A minibinder for a Streptomyces HNH nuclease domain-containing protein

The binder covers a surface formed by an arginine- and histidine-rich loop and the end of a helix in its target, an HNH nuclease domain-containing protein from Streptomyces. All structures here are modeled, and every effect on binding is a prediction, not a measurement.

Target sequence: MARKVKELEGDQCQICGTALRYLNRPYSEAAHIRGLGRPHHGPDELQNLLCLCANCHVLFDGLEIYVAPDGLVRGTRGSREPRPLRRDPRHPMDEAHLGYHRNLCNLNARKPAAD

Starting 63-residue binder: SAFLAALEKHKNSEVGQDVYEILPGPVDNKEAIREFLRSMRADAEAQGKDVSFFDDLFKALDQ

Modelled complex:
């Protein structure tokens, strides 16, 4: 599944649009929306994958950014510029997985800053 | 607190361990906790698992 989502999205980050190159090849990362295995038990399926650059993958897994129900990518802690999620029409996506991840972001949105 | 006691009561169950690992430390947004717990309960119910853990947590949040 990881190779399929990268091919569908042309190795272009679905959040920021960056098309990285590494070792003279296209580079992207397959990010699971709802994490595999314990404790999240997300499925290994295309509907549960995003194609991201390394920076956005870290931010997404870190719950700093999420996909809202309106298709906009927003910051969990007051990111200032919403942007549309980039998405190839052939890339199926499941709102249940996006909603799961967004709920995790909401749990963390009002957490006090670390000392 | 009643919420932590409920978590501790069930921490050895599969669902309780998952919730325990997901919830951040001090959490001050009860509505976000309720929405998350509703989602987890729906998943457990769809899998035919016992959901009494979540009902205990909902009661604890109301205190």

Initially, the binder's second helix lies against target loop residues P39, H40 and H41 and reaches helical L107. Its third helix meets target N106, L107 and R34. Each candidate adds swaps to the running best.

Candidate 1 combines E21K and F36M. Binder E21, in the second helix, rests on target P39, and F36, in the third, on target L107. On this prediction, the pair would make binding much weaker. No reliable complex emerges. Lysine may be repelled by the positive loop, or methionine may fit poorly; the effects cannot be separated.

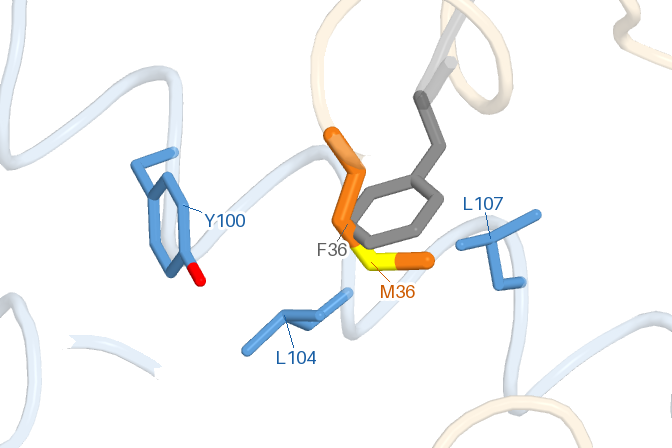
F36M beside target Y100, L104 and L107, with the old side chain gray, the new one orange and target residues blue. Dashes in these pictures mark polar contacts in a single prediction; only those that persist from model to model count as bonds in the text.

Candidate 2 makes E21Q at that same contact with target P39. Relative to the running best, it seems to leave predicted complex formation about unchanged, and is not kept. Glutamine still rests on P39, and binder D18 gains contact with target R38. The charge at 21 appears dispensable here.

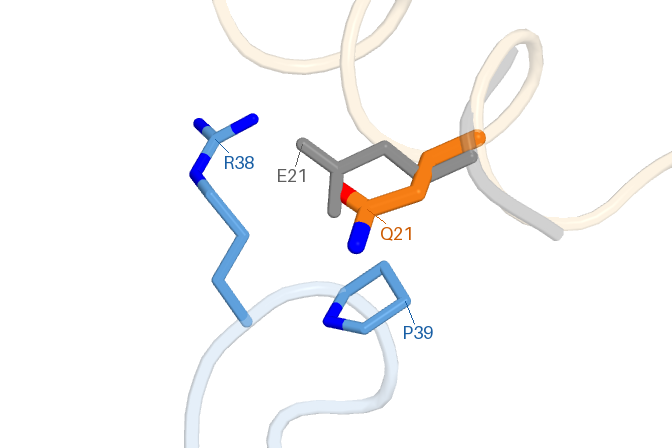
E21Q beside target R38 and P39.

Candidate 3 makes E35Q in the third helix, where the glutamate grazes target N103. This binder is a stronger predicted hit and becomes the running best. Glutamine sheds the negative charge but touches N103 just as lightly, so the contacts do not explain the gain.

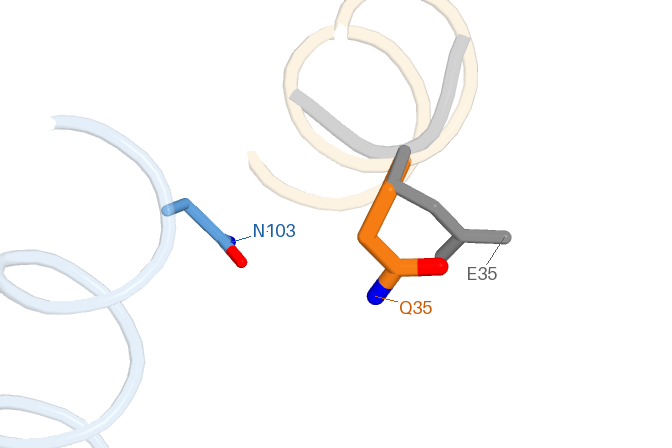
E35Q beside target N103.

Candidate 4 pairs I22L and P24A in the second helix. Binder I22 sits against target P39 and H40, while P24 brushes target L107. The model suggests weaker binding. Leucine retains P39 but loses H40, alanine makes no lasting contact, and binder Q17 picks up target R38. Leucine's different branching may fit the loop less well, though P24A could contribute.

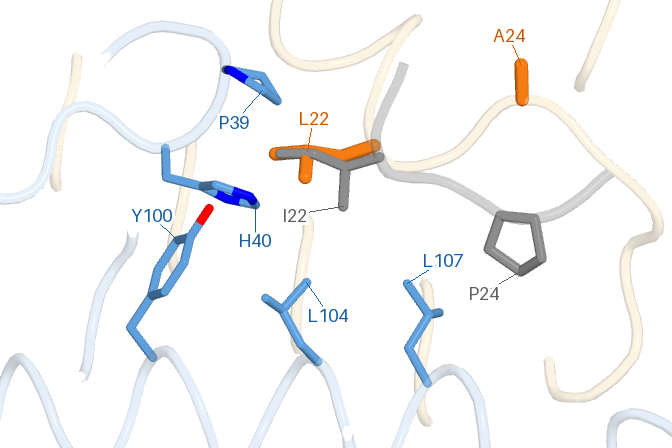
I22L and P24A with target P39, H40, Y100, L104 and L107.

Candidate 5 makes F36L alone, replacing a ring that lies against target L104 and L107. The swap seems to strongly disfavor complex formation in the model. No dependable pose is found. In this version of the binder, the smaller side chain may give too little nonpolar contact.

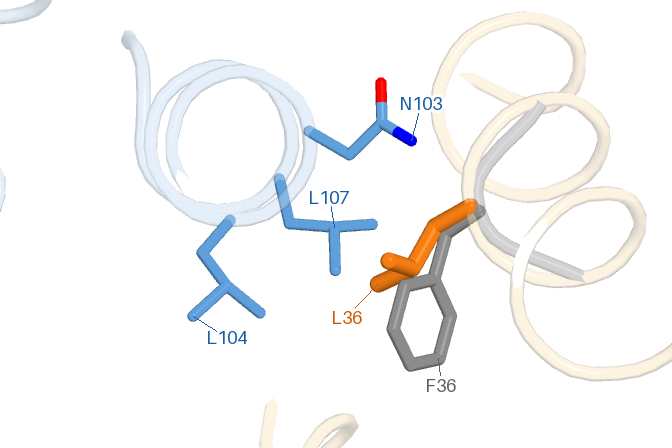
F36L laid onto the earlier design's pose, beside target N103, L104 and L107.

Candidate 6 makes I22T, at the contact with target P39 and H40. The result is a far weaker predicted hit, with no trustworthy placement on the target. Threonine branches like isoleucine but is smaller and polar, which suggests that this spot needs nonpolar bulk.

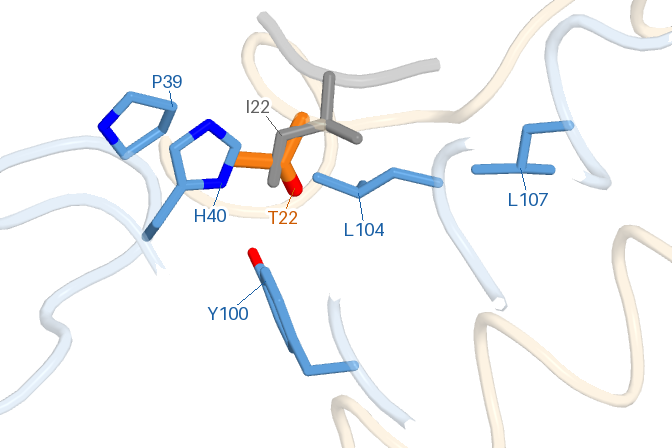
I22T laid onto the earlier design's pose, with target P39, H40, Y100, L104 and L107.

Candidate 7 combines P26A, D28S and F36L. Binder loop residues P26 and D28 have no lasting target contact, while F36 meets target L104 and L107. On this prediction, binding would be weaker. The pose is again uncertain, as with F36L alone, so the loop swaps cannot be judged individually.

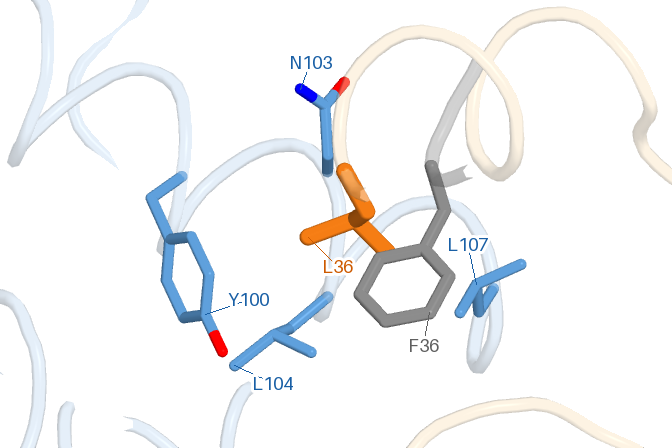
F36L beside target Y100, N103, L104 and L107.

Candidate 8 pairs D28S with S39G. Binder D28 makes no lasting contact, and S39, in the third helix, grazes target N103. Relative to the running best, the pair seems to favor predicted complex formation, and both swaps carry forward. Neither new residue touches the target consistently, leaving the gain unexplained by contacts.

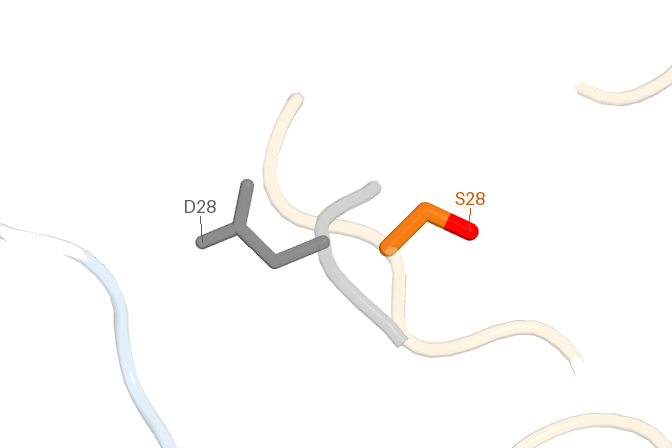
D28S, with no target residue close enough to draw.

Candidate 9 combines I22L, P24S and Q35Y. Binder I22 rests on target P39 and H40, while P24 and Q35 skim target L107 and N103, respectively. This binder is a much weaker predicted hit and has no reliable pose. Losing isoleucine is a plausible cause, given the earlier swaps at 22, but the other changes may also matter.

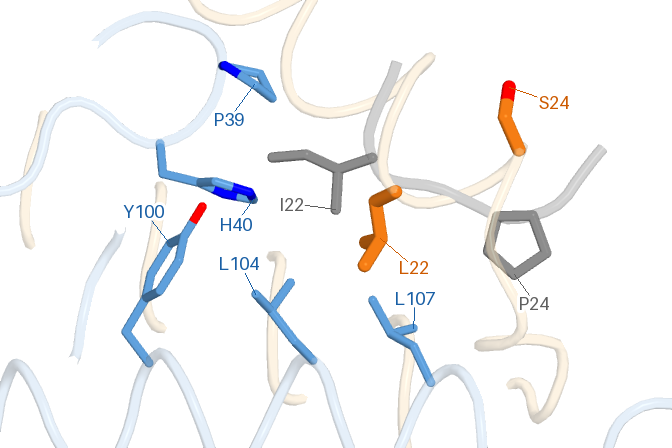
I22L and P24S laid onto the earlier design's pose, with target P39, H40, Y100, L104 and L107.

Candidate 10 combines P24S, F36L and R41Q. Binder P24 brushes target L107, F36 lies against target N103, L104 and L107, and R41, in the third helix, has no lasting contact. Binding is predicted to be much stronger, and this becomes the running best. L36 retains the ring's partners and adds target Y100, while S24 and Q41 make no steady contact. The binder's loop now engages: V27 rests on target L107, S28 forms a backbone-to-backbone hydrogen bond with it, and N29 hydrogen-bonds to the backbone of target N106. Removing proline may free the loop to settle, and removing arginine may ease repulsion from a positive surface. No swap earns sole credit, and F36L's earlier showing suggests that its effect depends on the surrounding sequence.

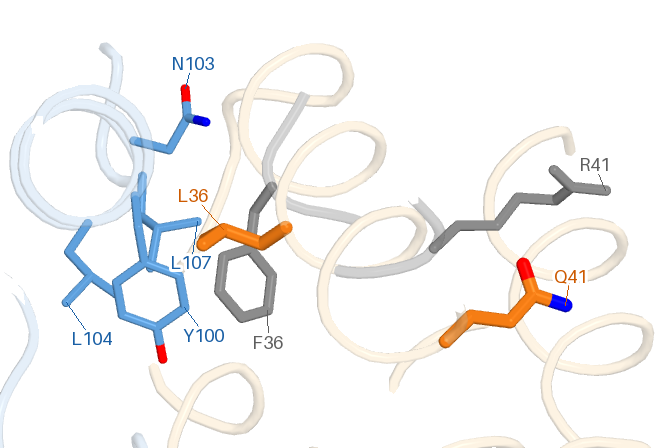
F36L and R41Q with target Y100, N103, L104 and L107.

Candidate 11 makes F53L in the fourth helix, where the phenylalanine has no lasting target contact. The swap seems to leave modeled complex formation essentially unaffected and is not kept. Leucine also stays off the interface, which probably explains the tolerance.

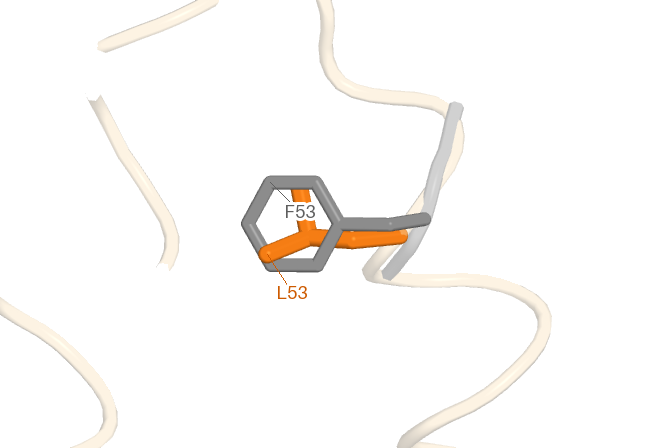
F53L, with no target residue close enough to draw.

Candidate 12 pairs Q17R with L36F. Binder Q17, in the second helix, touches target R38, and L36 nestles among target Y100, N103, L104 and L107. The pair gives a far weaker predicted hit. R17 puts positive charge beside R38, which binder E21 now also touches. F36 keeps leucine's partners, but binder V27 leaves L107 and N29 loses its hydrogen bonds to the target backbone. Both repulsion and displacement of the binder's loop could contribute.

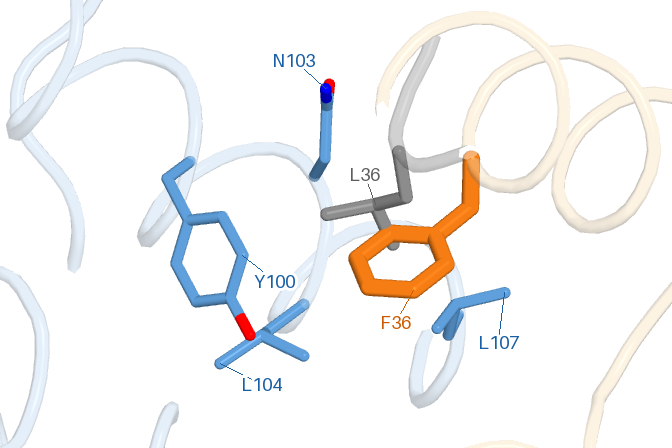
L36F beside target Y100, N103, L104 and L107.

Candidate 13 pairs V27T with L36F. Binder V27 rests on target L107, and L36 on the patch from Y100 to L107. On this prediction, binding would be much weaker. Threonine loses L107, and N29 loses its hydrogen bonds and L107 packing, although binder S28 gains a hydrogen bond to that residue's backbone. F36 again keeps leucine's partners. The repeated loop disruption hints that the ring interferes, but both candidates carry another swap.

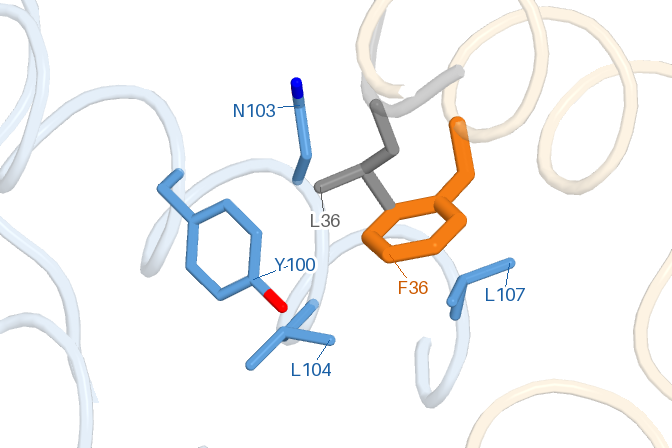
L36F with target Y100, N103, L104 and L107 drawn.

Candidate 14 makes L36V alone, at the contact with target Y100, N103, L104 and L107. It seems to strongly disfavor complex formation in the model. Valine touches only N103, and binder A32 loses contact with that residue. The side chain is probably too short to reach the nonpolar patch.

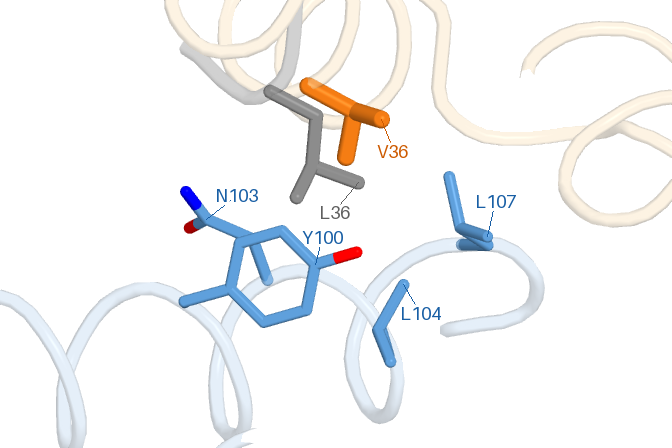
L36V beside target Y100, N103, L104 and L107.

Candidate 15 makes Q17D, where the glutamine touches target R38. This binder is a comparable predicted hit and is not kept. Aspartate forms a salt bridge with R38, but may add little because binder D18 and E21 already supply negative charge nearby.

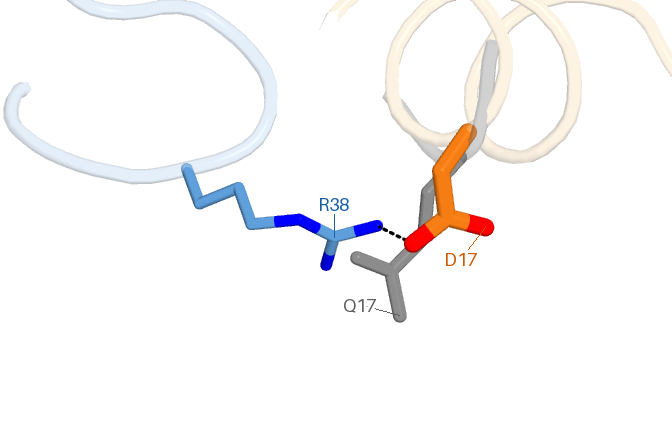
Q17D beside target R38.

Candidate 16 makes L36W, again at the patch of target Y100, N103, L104 and L107. Predicted binding is much weaker. Tryptophan keeps those partners and binder E21 gains contact with target R38, but binder A32 leaves N103 and D43 loses its salt bridge to target R34. The bulky ring probably nudges the third helix out of place.

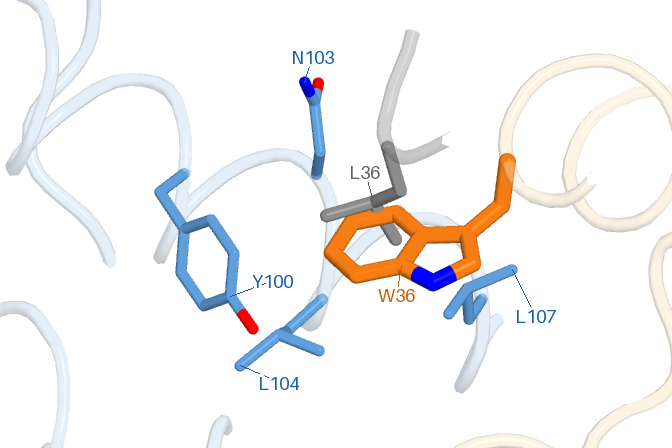
L36W beside target Y100, N103, L104 and L107.

The overall best is candidate 10, carrying P24S, D28S, E35Q, F36L, S39G and R41Q. It has a confidently modeled interface and is predicted to bind far better than the start.

Final sequence: SAFLAALEKHKNSEVGQDVYEILSGPVSNKEAIRQLLRGMQADAEAQGKDVSFFDDLFKALDQ

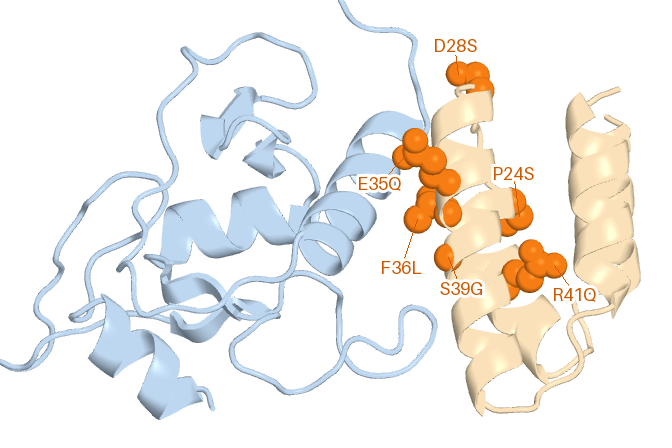
The final complex, with the target pale blue, the binder pale orange and side chains changed from the start as orange spheres.

At the target's helix, the predictions favor a medium-sized nonpolar residue at binder position 36, against Y100, N103, L104 and L107. Leucine suits the final sequence, though not the earlier ones tested, while valine appears too short and tryptophan too bulky. Nonpolar binder L23, V27 and A32 gather around target L107, and binder S28 and N29 hydrogen-bond to the backbone of target N106, L107 and A109. Combinations that loosen this loop are best avoided.

At the target's loop, the predictions favor isoleucine at binder position 22 against P39 and H40, over threonine and probably leucine. Acidic binder residues complement the arginines: D18 and E21 pair with target R38, and D43 with target R34, while D18 also hydrogen-bonds to target H41. Extra negative charge at 17 brings no predicted gain. Positive charge at 17 or 21 looks unfavorable, although each was tested only alongside a swap at 36.